The target is hydantoin racemase: MSSLLLLPALLRQSAPQAKIAVLTYDSAHCGEDLLGIDDPGQRARIVIGGIEGGKFWHDELKRPAPPTDVAAIQADVAACVARLRSAHPDIATILFECAAFPAVAPAIRRVVKLPVYDITDLCRMTMASIA

The starting antibody Fv, with its heavy chain (HC) and light chain (LC) each numbered sequentially: VH: DVQLQESGPSLVKPSQTLSLTCSVTGDSITRRERSWIRKFPGNRLEYMGYVDSNGGTYYNPSLKSRISITRDTSKNQYYLDLNSVTTEDTATYYCANGFGYYWGQGTLVTVSA VL: DIVLTQSPATLSVTPGNSVSLSCRASQSIEYHLHWYQQKSHESPRLLIKYADDRESGIPSRFSGSGSGTDFTLSINSVETEDFGMYFCQQTFDLPLTFGGGTKLEIK

All structures and outcomes here are computed predictions, not laboratory measurements.

## HC Y101R

Does the binder attach better after HC Y101R?

No, it is predicted to attach about as before. The CDR-H3 tyrosine rests against target H58, whereas arginine only grazes target W57 and H58, so an aromatic ring seems dispensable here. The starting design remains the template, the best design so far.

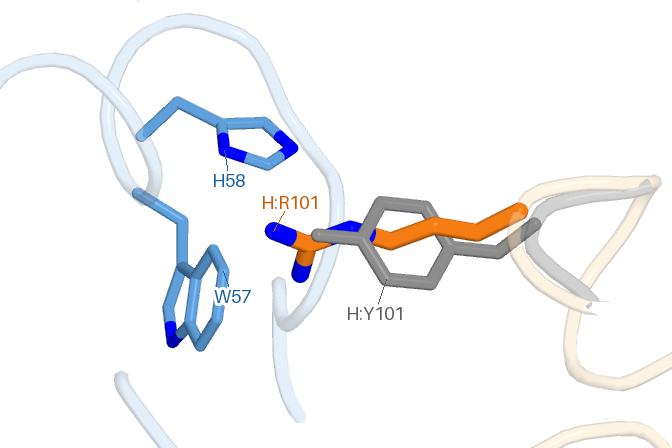
HC Y101R near target W57 and H58, with the old side chain gray, the new one orange and target residues blue. Here and below, any dashes link polar atoms that lie close in one sampled model; only those that persist from model to model count as bonds in the text.

## LC D53Q

Weaker or stronger: the binder with LC D53Q?

Much weaker, by prediction. The CDR-L2 aspartate forms a salt bridge with target K62, though it also lies near the negative target D59. Neutral glutamine leaves the binder without a reliable pose, suggesting that the attraction outweighs the repulsion in this template.

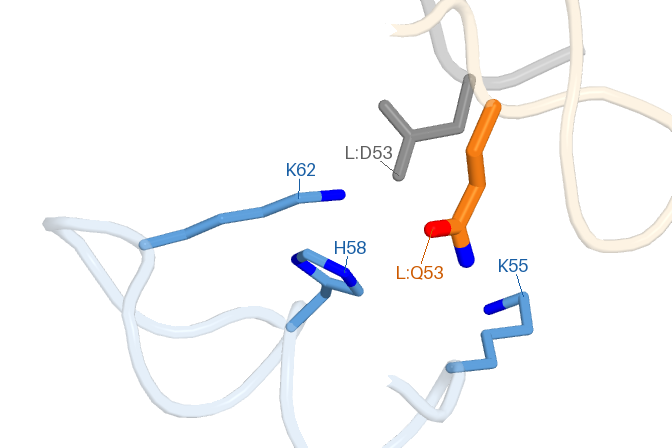
LC D53Q with target K55, H58 and K62.

## LC D53Y

Is the LC D53Y variant predicted to improve on the template?

No, it is a large step backward. Tyrosine is bulky and, like glutamine, cannot form the salt bridge to target K62. The binder's placement again becomes uncertain, with lost charge a plausible common cause.

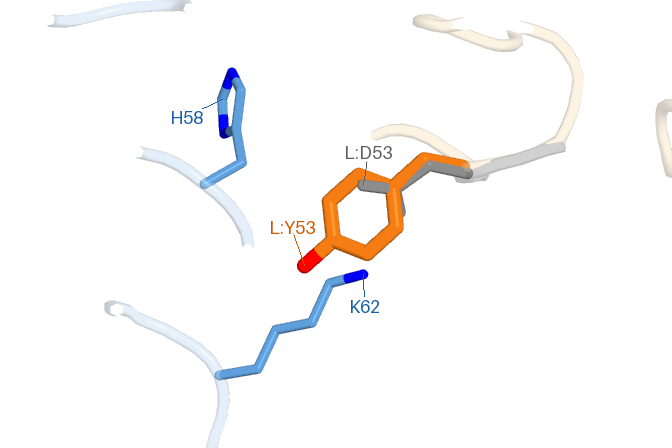
LC D53Y laid onto the template's pose, with target H58 and K62.

## HC Y101G

Does HC Y101G affect binding?

It seems to: predicted binding weakens sharply. Glycine removes the side chain that meets target H58, and no dependable pose emerges. Since arginine is tolerated, the position may need some bulk, or glycine may make the loop too flexible.

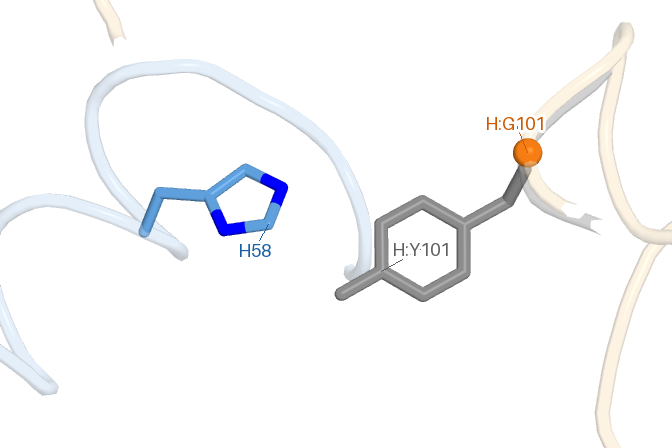
HC Y101G laid onto the template's pose, with target H58.

## LC Y31M

After LC Y31M, does the binder hold the target better?

No, it is expected to hold far less well. The CDR-L1 tyrosine lies against target K55, while the methionine variant cannot be placed reliably. A flat ring may support the lysine's hydrocarbon stem better than a flexible chain does.

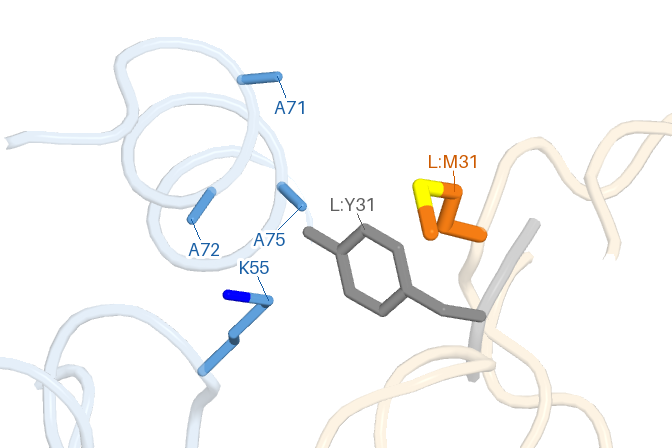
LC Y31M with target K55, A71, A72 and A75.

## HC N54G

Is the binder weaker or stronger with HC N54G?

Far weaker, as modelled. The CDR-H2 asparagine touches target V47 and hydrogen-bonds to the backbone of target I48, both in a strand. Glycine has no side chain for either job, which may explain why the pose becomes uncertain.

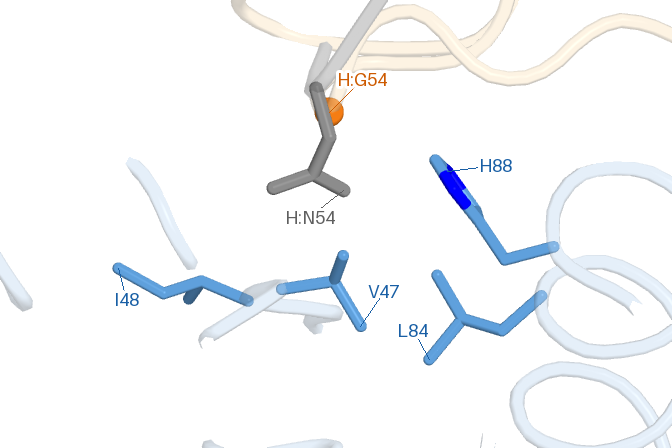
HC N54G laid onto the template's pose, with target V47, I48, L84 and H88.

## HC N54D

Is HC N54D a predicted improvement on the template?

No, it is a major setback, with no trustworthy pose. Aspartate keeps asparagine's size but adds negative charge and cannot donate a side-chain hydrogen bond. The target backbone at I48 may therefore want a neutral donor.

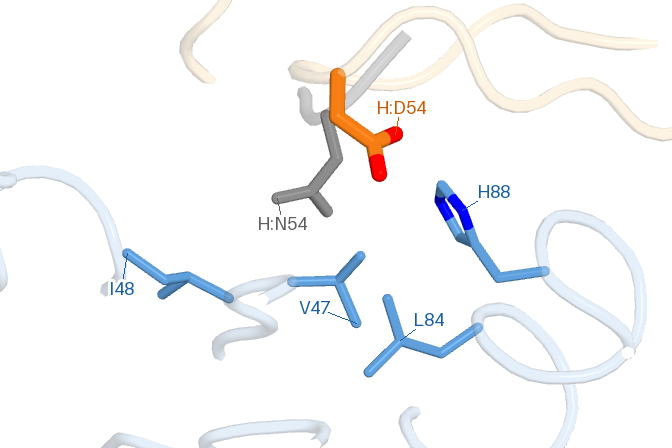
HC N54D laid onto the template's pose, with target V47, I48, L84 and H88.

## LC K49L

Does LC K49L change how well the binder binds?

It doesn't appear to in the prediction. Both lysine and leucine at this framework position lean on target H58, suggesting that the contact needs no positive charge. The template keeps lysine.

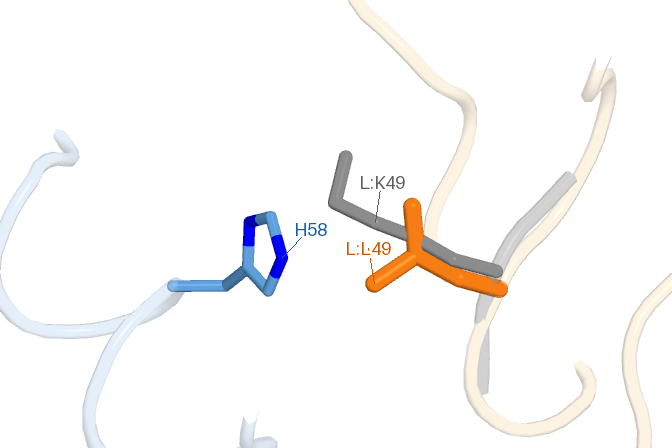
LC K49L with target H58.

## HC F99Y

Does HC F99Y make the binder attach better?

No, predicted attachment is much worse. The CDR-H3 phenylalanine presses against target R83, but tyrosine makes no consistent contact. The HC R31 salt bridge to target D26 and HC D52 packing against target H88 also disappear. The added hydroxyl may be hard to accommodate.

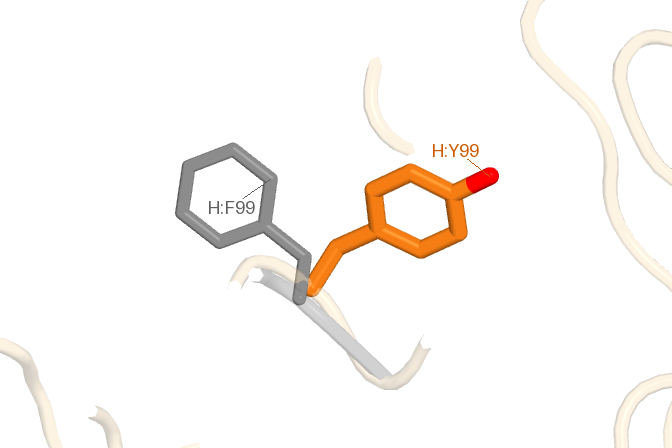
HC F99Y with the old binder laid onto the new pose and no target residue close enough to draw.

## HC Y50V

Weaker or stronger: the HC Y50V variant?

Much weaker in the model, and without a dependable pose. The CDR-H2 tyrosine hydrogen-bonds to the backbone of target R83. Valine has no hydroxyl and is probably too short to reach that helix.

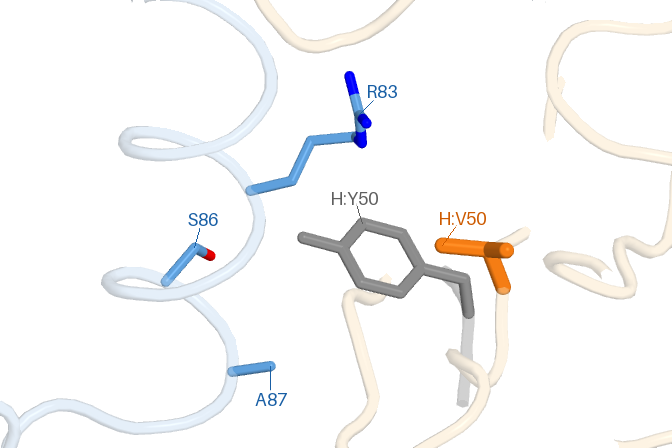
HC Y50V with target R83, S86 and A87.

## LC K49R

Is LC K49R predicted to outdo the template?

No, they are roughly equal. Arginine keeps the packing against target H58 and adds a hydrogen bond to it, perhaps gaining little over bonding to water. Lysine stays.

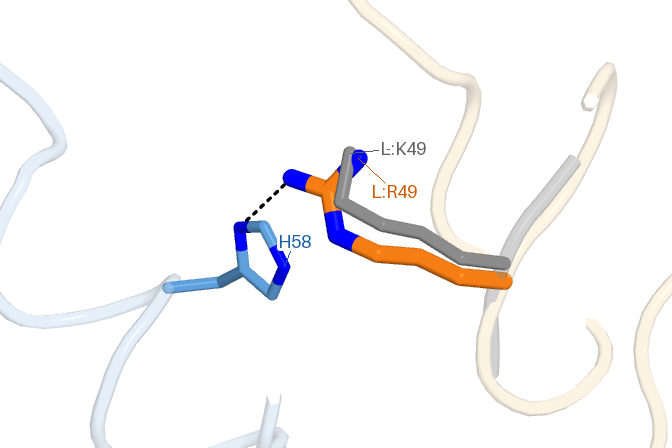
LC K49R with target H58.

## HC E33D

Does HC E33D have an effect on binding?

Apparently so: computed binding weakens. The shorter CDR-H1 acid retains the salt bridge to target R83, while target D26 switches partners from HC R31 to HC R32. The loop may be adjusting at some cost, but the contacts do not clearly explain the decline.

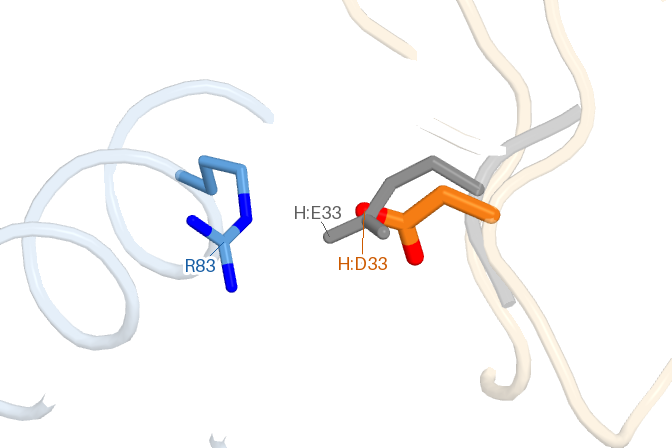
HC E33D with target R83.

## LC H32F

Does the binder attach better with LC H32F?

Yes, it is predicted to attach better. The CDR-L1 histidine only brushes target A75, whereas phenylalanine settles against target A75 and A79. A nonpolar ring plausibly suits this alanine-rich helix face.

The pose also shifts, bringing HC S53 against target A28 and HC Y58 against target A87. HC R31 loses its hold on target D26 and A28, and HC E33 gives up its salt bridge to target R83 and approaches the like-charged target E52. Despite these apparent costs, the variant becomes the template.

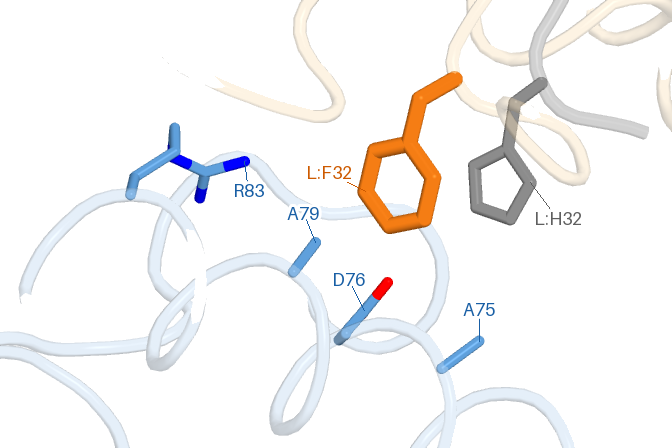
LC H32F with target A75, D76, A79 and R83.

## HC N54D in the shifted pose

Weaker or stronger: HC N54D on this template?

Far weaker by prediction, again with no reliable pose. The asparagine now only skims target S27, C30, G31, E32 and I48, so lost packing explains little. A negative charge may be unwelcome near the target's backbone carbonyls and E32.

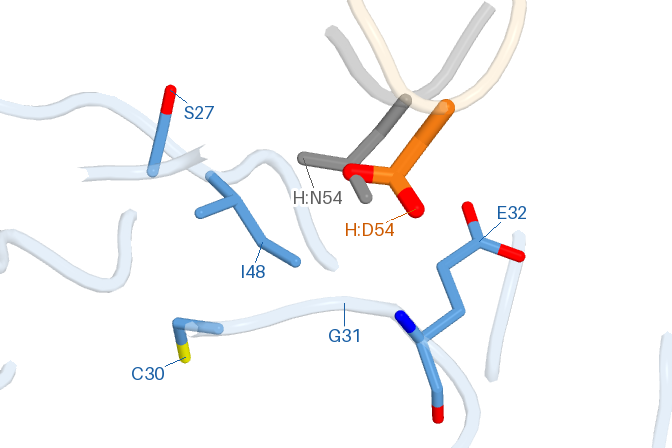
HC N54D laid onto the template's pose, with target S27, C30, G31, E32 and I48.

## LC L94R

Is the LC L94R variant expected to be an improvement?

No, it falls far behind. Both side chains at this CDR-L3 position contact target R83, but arginine brings a like charge, which may drive the accompanying change of pose. HC E33 and HC Y50 regain their bonds to target R83, while HC S53 and HC Y58 lose their packing on target A28 and A87. Leucine stays.

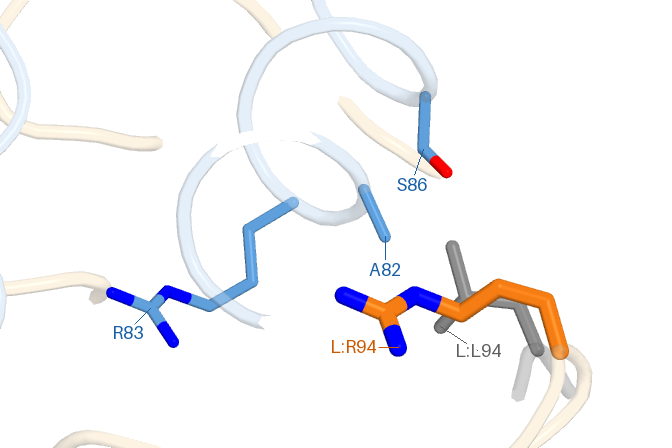
LC L94R with the old binder laid onto the new pose, near target A82, R83 and S86.

## HC G56Q

Does HC G56Q affect binding?

It seems to: predicted binding improves. The CDR-H2 glycine makes no lasting contact, but glutamine reaches target V47 and hydrogen-bonds to the backbone of target I48. Its amide appears to take over the role HC N54 has in the starting pose. The edit joins LC H32F in the template.

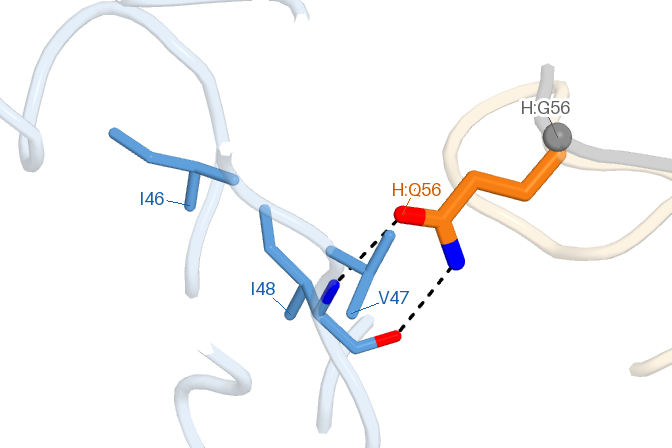
HC G56Q with target I46, V47 and I48.

## LC Y50N

After LC Y50N, does the binder attach better than before?

Yes, modelled attachment improves, and the edit is kept. In CDR-L2, asparagine preserves tyrosine's hydrogen bond to the target G53 backbone and its contact with target K55, but sheds the packing on target G53 and G54. LC E30, F32 and F92 gain contacts with target A75, D76 and A78, respectively, so the smaller residue may let the chain settle closer to that helix. LC D53 loses both its salt bridge to target K62 and its proximity to target D59.

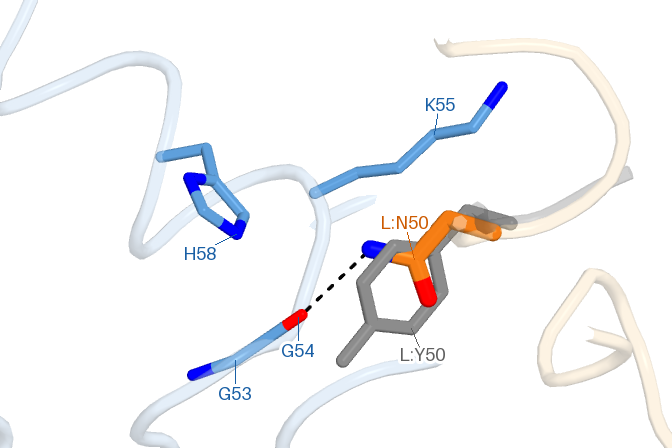
LC Y50N with target G53, G54, K55 and H58.

## What the target wants

The best design combines LC H32F/Y50N with HC G56Q and is predicted to bind far better than the start, with a confidently modelled interface: VH: DVQLQESGPSLVKPSQTLSLTCSVTGDSITRRERSWIRKFPGNRLEYMGYVDSNGQTYYNPSLKSRISITRDTSKNQYYLDLNSVTTEDTATYYCANGFGYYWGQGTLVTVSA VL: DIVLTQSPATLSVTPGNSVSLSCRASQSIEYFLHWYQQKSHESPRLLIKNADDRESGIPSRFSGSGSGTDFTLSINSVETEDFGMYFCQQTFDLPLTFGGGTKLEIK

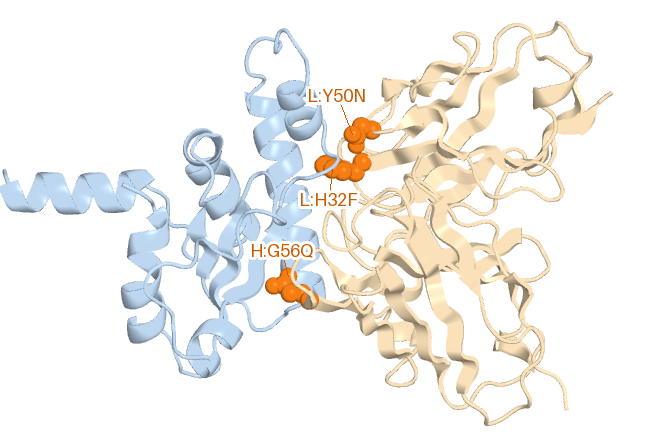
The whole final complex, with the target pale blue, the binder pale orange and the side chains changed by LC H32F/Y50N and HC G56Q as orange spheres.

The predictions favor aromatic and nonpolar side chains along the target helix from A72 to A87. LC Y31, F32 and F92 and HC Y58 cover its alanines, while HC F99 and LC L94 lie against target R83. Hydrogen bonds from LC Y31 to target A72 and D76, and from LC D93 to target S86, complement this packing.

Where the target offers backbone, the predictions favor neutral amides: HC N54 at target S27, HC Q56 at target I48 and LC N50 at target G53. The region around target H58 is more forgiving, accepting leucine or arginine at LC 49 and arginine at HC 101 without clear gain.

The predictions disfavor aspartate at HC 54 in either pose, and arginine at LC 94. On the starting template, they also penalize glycine at HC 54 or 101, HC F99Y, HC Y50V, LC Y31M, neutral replacements for LC D53 and, less severely, HC E33D. Those lessons may depend on the pose, since the best design does without the original salt bridges of HC E33 and LC D53.